Client: The target is a DUF4242 domain-containing protein from a Chloroflexota bacterium: MLFLVEASVDAANTAALDTLFDAFRRDAARAAGELVEVHVSRNLNRAYVVIEHTDGLGLEATLREQLTFESIDQVRLVGAELADVKAVRGEARFLVEWDFPPTLTMETYLARKKEKAPLYAQIPEVTFLRTYVREDMVKCLCFYDGPDSAAVCRARDIVGAPVHRLSELQGAPVNVG

My starting antibody Fv is: VH: QVQLQQSRAELARPGASVKMSCKASGYGFNKSIIQWVKQRPGQALEWIGYINLKLDIIKNNQKFKDKATLTADKSSSTAYMQLSSLTSDDSAVYYCARQDGLKEYWGQGTTLTVSS VL: DIVLTQSPAILSVTPGDSVSLSCRASQSIYEELHWYQQRSHESPRLLITYADILVSGIPSRFSGNGSGTDFTLNINSVETEDFGMYFCQQREELPLTFGGGTKLEIK

How does it sit?

Consultant: All structures and binding changes here are computed, not measured. Numbering runs sequentially along each chain. Both chains meet the target loop from Pro101 to Thr105. Heavy-chain CDR3 and light-chain CDR2 lie against the adjoining helix, where target Arg112 and Lys116 form salt bridges with light-chain Glu32 and Asp52, respectively. Light-chain CDR1 also reaches a target loop around Pro162.

Client: What about aspartate in place of light-chain Glu31, which rests against target Gly160?

Consultant: It ranks about level with the start, which remains the running best. Aspartate keeps that contact and adds salt bridges to target Arg112 and Lys116, but neighboring light-chain residues lose some packing, possibly cancelling the benefit.

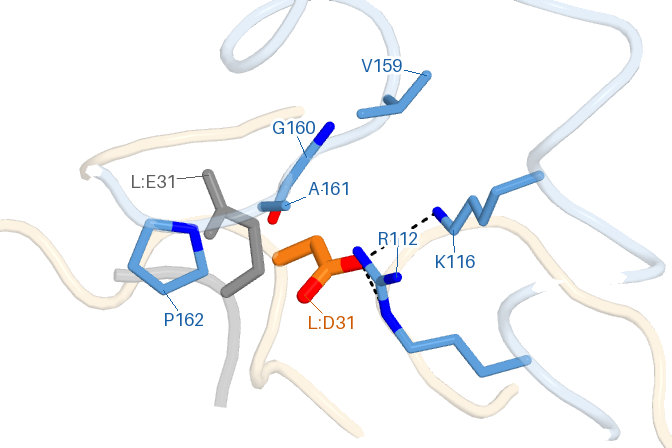
Aspartate in place of light-chain Glu31 near target Arg112, Lys116 and Gly160, with the old side chain gray, the new orange and the target blue. Each close-up shows one of several predicted models, with close polar atoms joined by dashes; the text follows the consensus of the predictions, so the two can differ.

Client: Heavy-chain Ile33 touches target Thr103 and Thr105, and heavy-chain Leu102 touches Ala111 and Arg112. Suppose methionine takes the place of Ile33, and proline that of Leu102?

Consultant: That candidate ranks far lower, with no reliable binding pose. Either replacement could disturb the fit against the loop or helix.

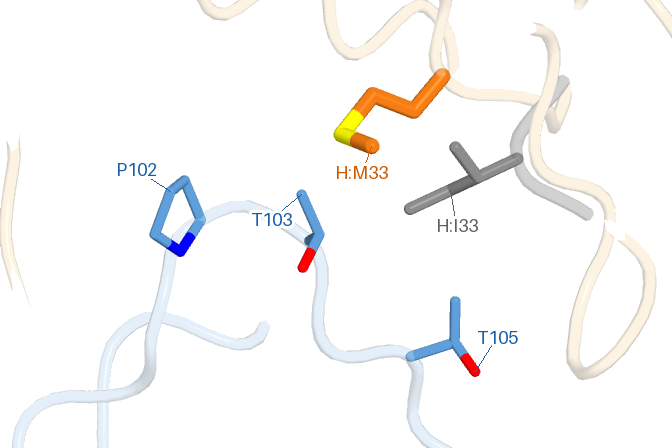
Methionine in place of heavy-chain Ile33, near target Thr103 and Thr105.

Client: Next is arginine in place of light-chain Glu31, by target Gly160, with tyrosine in place of light-chain Glu92, which grazes target Pro101, Pro102 and His164.

Consultant: It underperforms badly in silico, and its placement is uncertain. Removing two acids and adding a positive charge near target Arg112 and Lys116 may be unfavorable, though neither replacement is isolated.

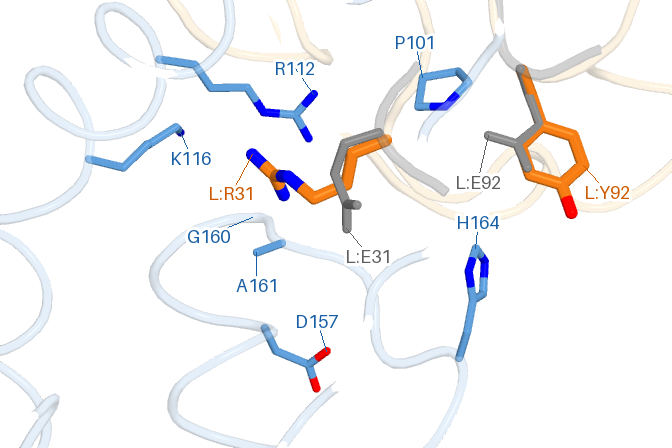
Light-chain Arg31 and Tyr92 overlaid on the earlier pose, near target Arg112, Lys116 and His164.

Client: And serine in place of heavy-chain Gln99, which brushes target Thr103, Thr105 and Thr108, plus tyrosine in place of heavy-chain Leu102, against the helix?

Consultant: The pair is predicted to destabilize the complex greatly, leaving no dependable pose. The ring might crowd the helix, or serine might leave a gap.

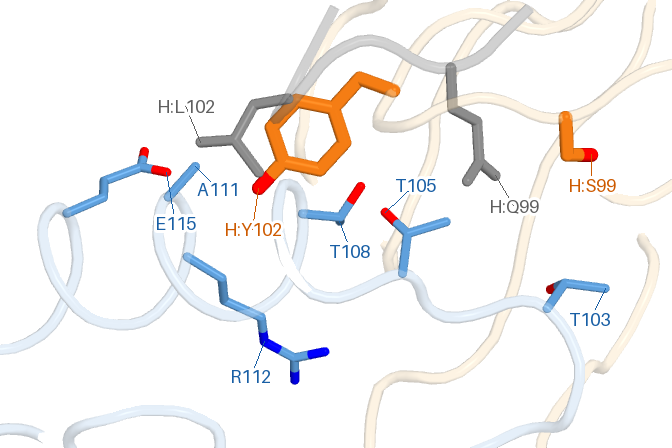
Heavy-chain Ser99 and Tyr102, near target Thr103, Thr108, Ala111 and Arg112.

Client: Heavy-chain Tyr50 hydrogen-bonds to the target's Pro102 backbone and contacts Thr103, while light-chain Ile53 lies against target Glu115 and Lys116. What of aspartate in place of Tyr50 and glutamate in place of Ile53?

Consultant: This ranks far lower, without a trustworthy pose. Aspartate probably cannot match tyrosine's reach, and glutamate could repel Glu115; either might be responsible.

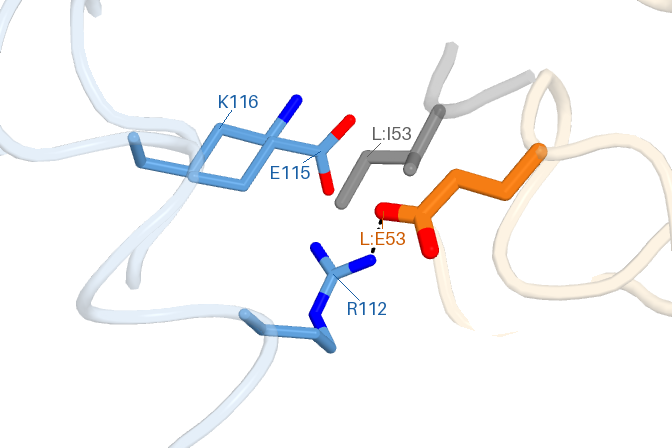
Glutamate in place of light-chain Ile53, near target Glu115 and Lys116.

Client: How about tyrosine alone in place of light-chain Glu32, which touches target Pro101 and pairs with Arg112?

Consultant: That single replacement underperforms severely in silico, and no convincing pose emerges. Losing the salt bridge is a likely cause, though the ring's bulk may contribute.

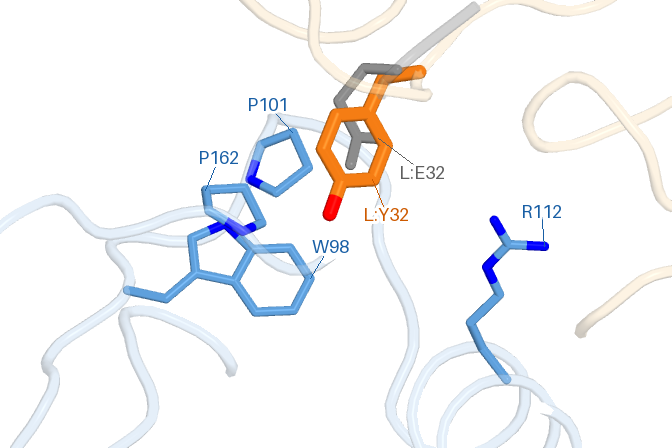
Tyrosine in place of light-chain Glu32, near target Pro101 and Arg112.

Client: And threonine in place of light-chain Glu31, beside target Gly160?

Consultant: The ranking barely moves, so the start remains the running best. Threonine hydrogen-bonds to target Arg112 and the Gly160 backbone. Unlike its neighbor, this position appears able to spare its charge.

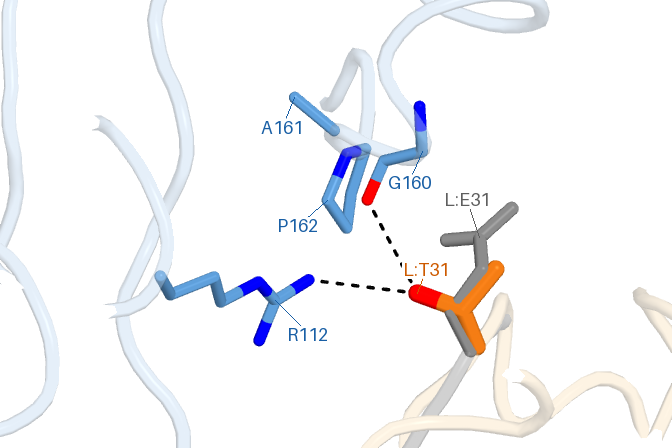
Threonine in place of light-chain Glu31, near target Arg112 and Gly160.

Client: Consider arginine in place of heavy-chain Leu55, against target Asp136, with glutamate in place of light-chain Arg91, which skims target Pro101 through Thr103.

Consultant: This candidate outperforms the start in silico and becomes the running best. Both new residues keep much the same contacts, and heavy-chain Lys54 no longer sits near the like charge of target Arg76. Arginine may suit the acidic surroundings of Asp136, but the credit cannot be divided.

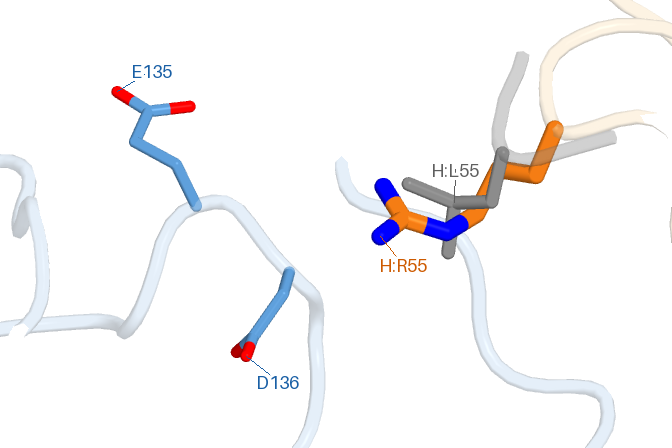
Arginine in place of heavy-chain Leu55, near target Glu135 and Asp136.

Client: What about lysine in place of that heavy-chain Arg55, resting on target Asp136?

Consultant: It ranks lower, so arginine stays. Lysine keeps the contact and adds a hydrogen bond to the Asp136 backbone, so the contacts don't explain the drop. Positive charge alone seems insufficient.

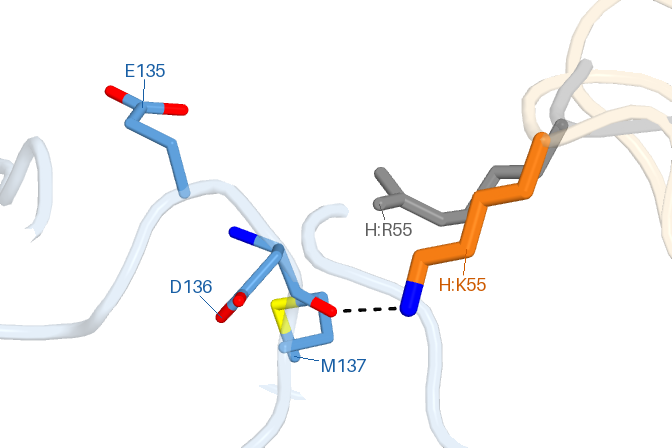
Lysine in place of heavy-chain Arg55, near target Asp136.

Client: Heavy-chain Gly101 hydrogen-bonds through its backbone to target Thr108, and light-chain Tyr30 touches target Pro162 and His164. Suppose we put serine in place of Gly101 and arginine in place of Tyr30?

Consultant: Together they are predicted to destabilize the complex sharply. Serine keeps the bond, but the pose shifts. Arginine holds Pro162, loses His164 and approaches target Arg112, making repulsion a plausible contributor.

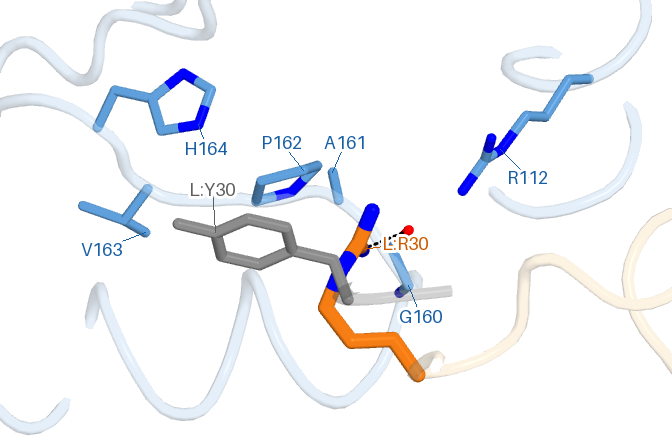
Arginine in place of light-chain Tyr30, near target Arg112, Pro162 and His164.

Client: Then tryptophan in place of light-chain Tyr50, against target Thr108 and Arg112, with leucine in place of light-chain Glu91, at the fringe of the Pro101 loop?

Consultant: The candidate ranks far below the running best. Leucine still makes only glancing contact. Tryptophan additionally reaches target Trp98, Pro101 and Leu104, but light-chain Glu32 loses its salt bridge to Arg112. Extra packing apparently cannot repay that loss, and removing Glu91 may also matter.

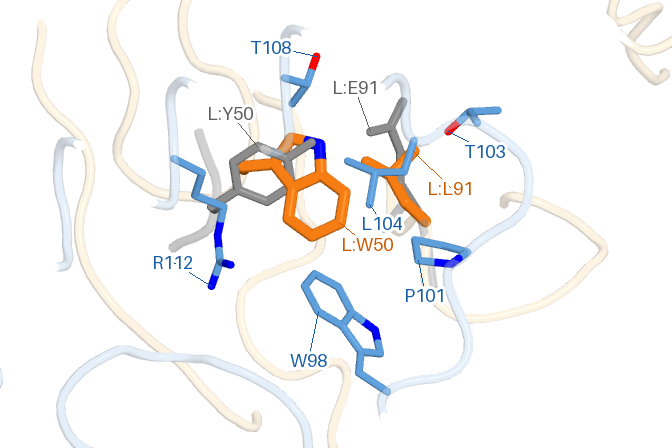
Light-chain Trp50 and Leu91, near target Trp98, Pro101, Thr103 and Arg112.

Client: What if tyrosine takes the place of both heavy-chain Leu102, on target Ala111 and Arg112, and light-chain Glu91, skirting the Pro101 loop?

Consultant: It underperforms heavily in silico, with no credible pose. Crowding is possible at either site. Every candidate so far that replaces Leu102 ranks far lower, though each carries a second replacement.

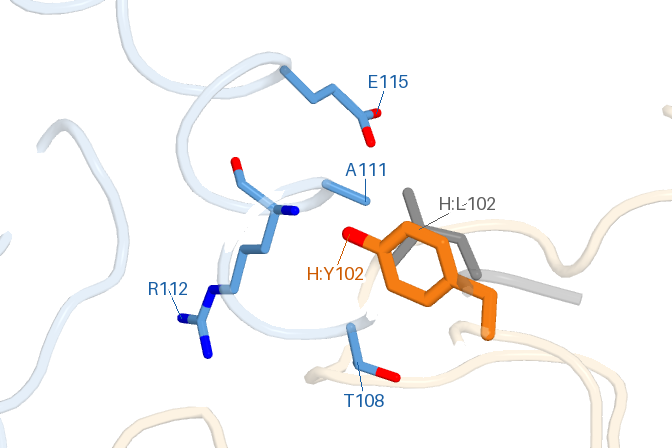
Tyrosine in place of heavy-chain Leu102, near target Ala111, Arg112 and Glu115.

Client: And proline in place of heavy-chain Gly101, whose backbone bonds to target Thr108?

Consultant: Proline is predicted to stabilize the complex, giving a new running best. The hydrogen bond disappears, but the ring settles against target Glu107 and Thr108, and heavy-chain Lys54 gains a salt bridge with Glu107. A stiffer CDR3 may also help.

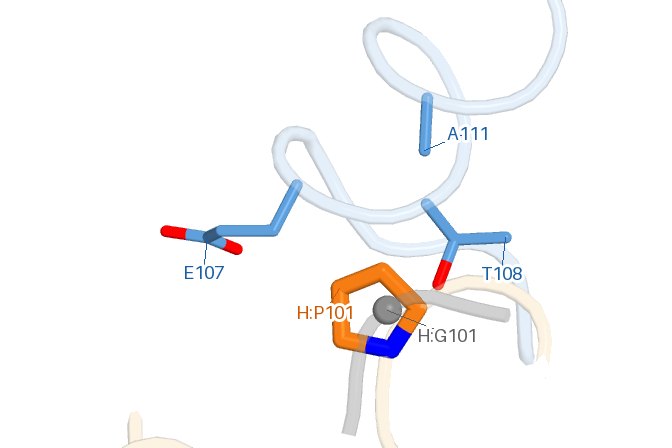
Proline in place of heavy-chain Gly101, near target Glu107 and Thr108.

Client: Light-chain Glu93 and Leu96 only lightly touch target Pro102 and Thr103, respectively. How does glycine in place of Glu93 fare with phenylalanine in place of Leu96?

Consultant: The pair ranks far lower, and the pose is unreliable. Such faint contacts explain little; glycine might loosen light-chain CDR3, or phenylalanine might crowd it.

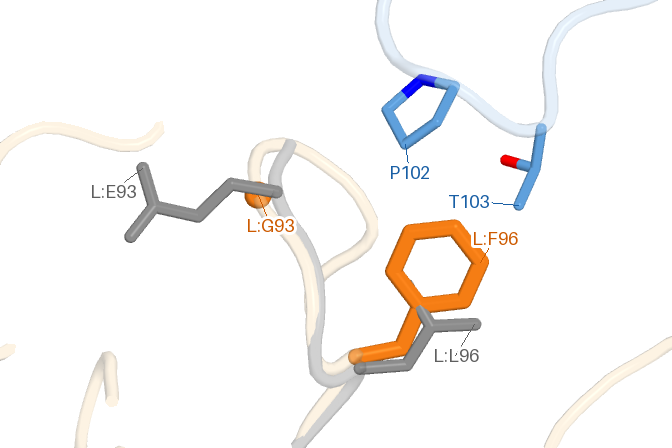
Light-chain Gly93 and Phe96 overlaid on the earlier pose, near target Pro102 and Thr103.

Client: What about arginine in place of heavy-chain Glu104, which has no consistent target contact, and asparagine in place of light-chain Tyr30, now touching just target Pro162?

Consultant: This outperforms the running best in silico and takes over. Asparagine keeps Pro162, arginine makes no lasting contact, and heavy-chain Gln99 gains a hydrogen bond to the target's Thr103 backbone. The benefit may be indirect and cannot be assigned to either replacement.

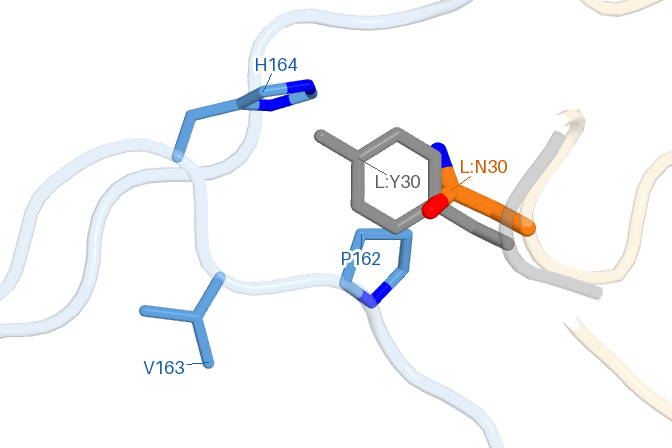
Asparagine in place of light-chain Tyr30, near target Pro162 and His164.

Client: Which design is best overall?

Consultant: That one, carrying heavy-chain Arg55, Pro101 and Arg104 with light-chain Asn30 and Glu91. It ranks far higher than the start, with a confidently predicted interface: VH: QVQLQQSRAELARPGASVKMSCKASGYGFNKSIIQWVKQRPGQALEWIGYINLKRDIIKNNQKFKDKATLTADKSSSTAYMQLSSLTSDDSAVYYCARQDPLKRYWGQGTTLTVSS VL: DIVLTQSPAILSVTPGDSVSLSCRASQSINEELHWYQQRSHESPRLLITYADILVSGIPSRFSGNGSGTDFTLNINSVETEDFGMYFCQQEEELPLTFGGGTKLEIK

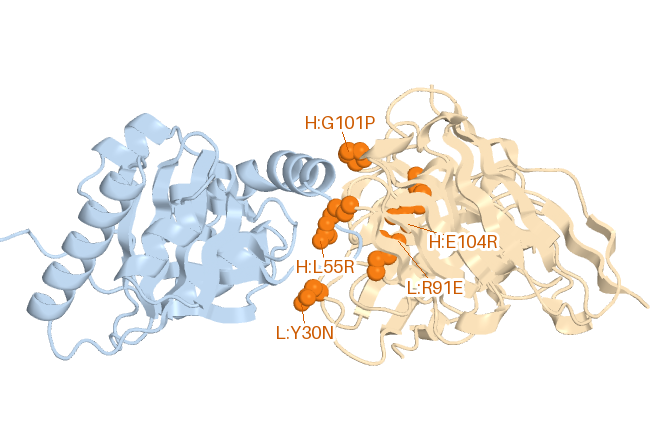
The whole final complex, target pale blue and binder pale orange, with side chains that differ from the start as orange spheres.

Client: So what does this target want?

Consultant: On the helix, the predictions favor complementary charges: light-chain Glu32 for target Arg112, light-chain Asp52 for Lys116 and heavy-chain Lys54 for Glu107. They favor proline at heavy-chain 101, with heavy-chain Leu102 and light-chain Tyr50 and Ile53 retained for packing.

Around target Pro102 and Thr103, the best model combines hydrogen bonds from heavy-chain Tyr50, heavy-chain Gln99 and light-chain Glu91 with nonpolar contact from heavy-chain Ile33 and light-chain Leu94. At target Asp136, heavy-chain 55 does better as arginine than lysine, while light-chain 31 tolerates acidic or small polar residues.

The predictions argue most clearly against disturbing the Glu32 salt bridge. More tentatively, since these come from paired replacements, they disfavor positive charge at light-chain 30 or 31 and bulkier rings beside the target's helix and Pro101 loop.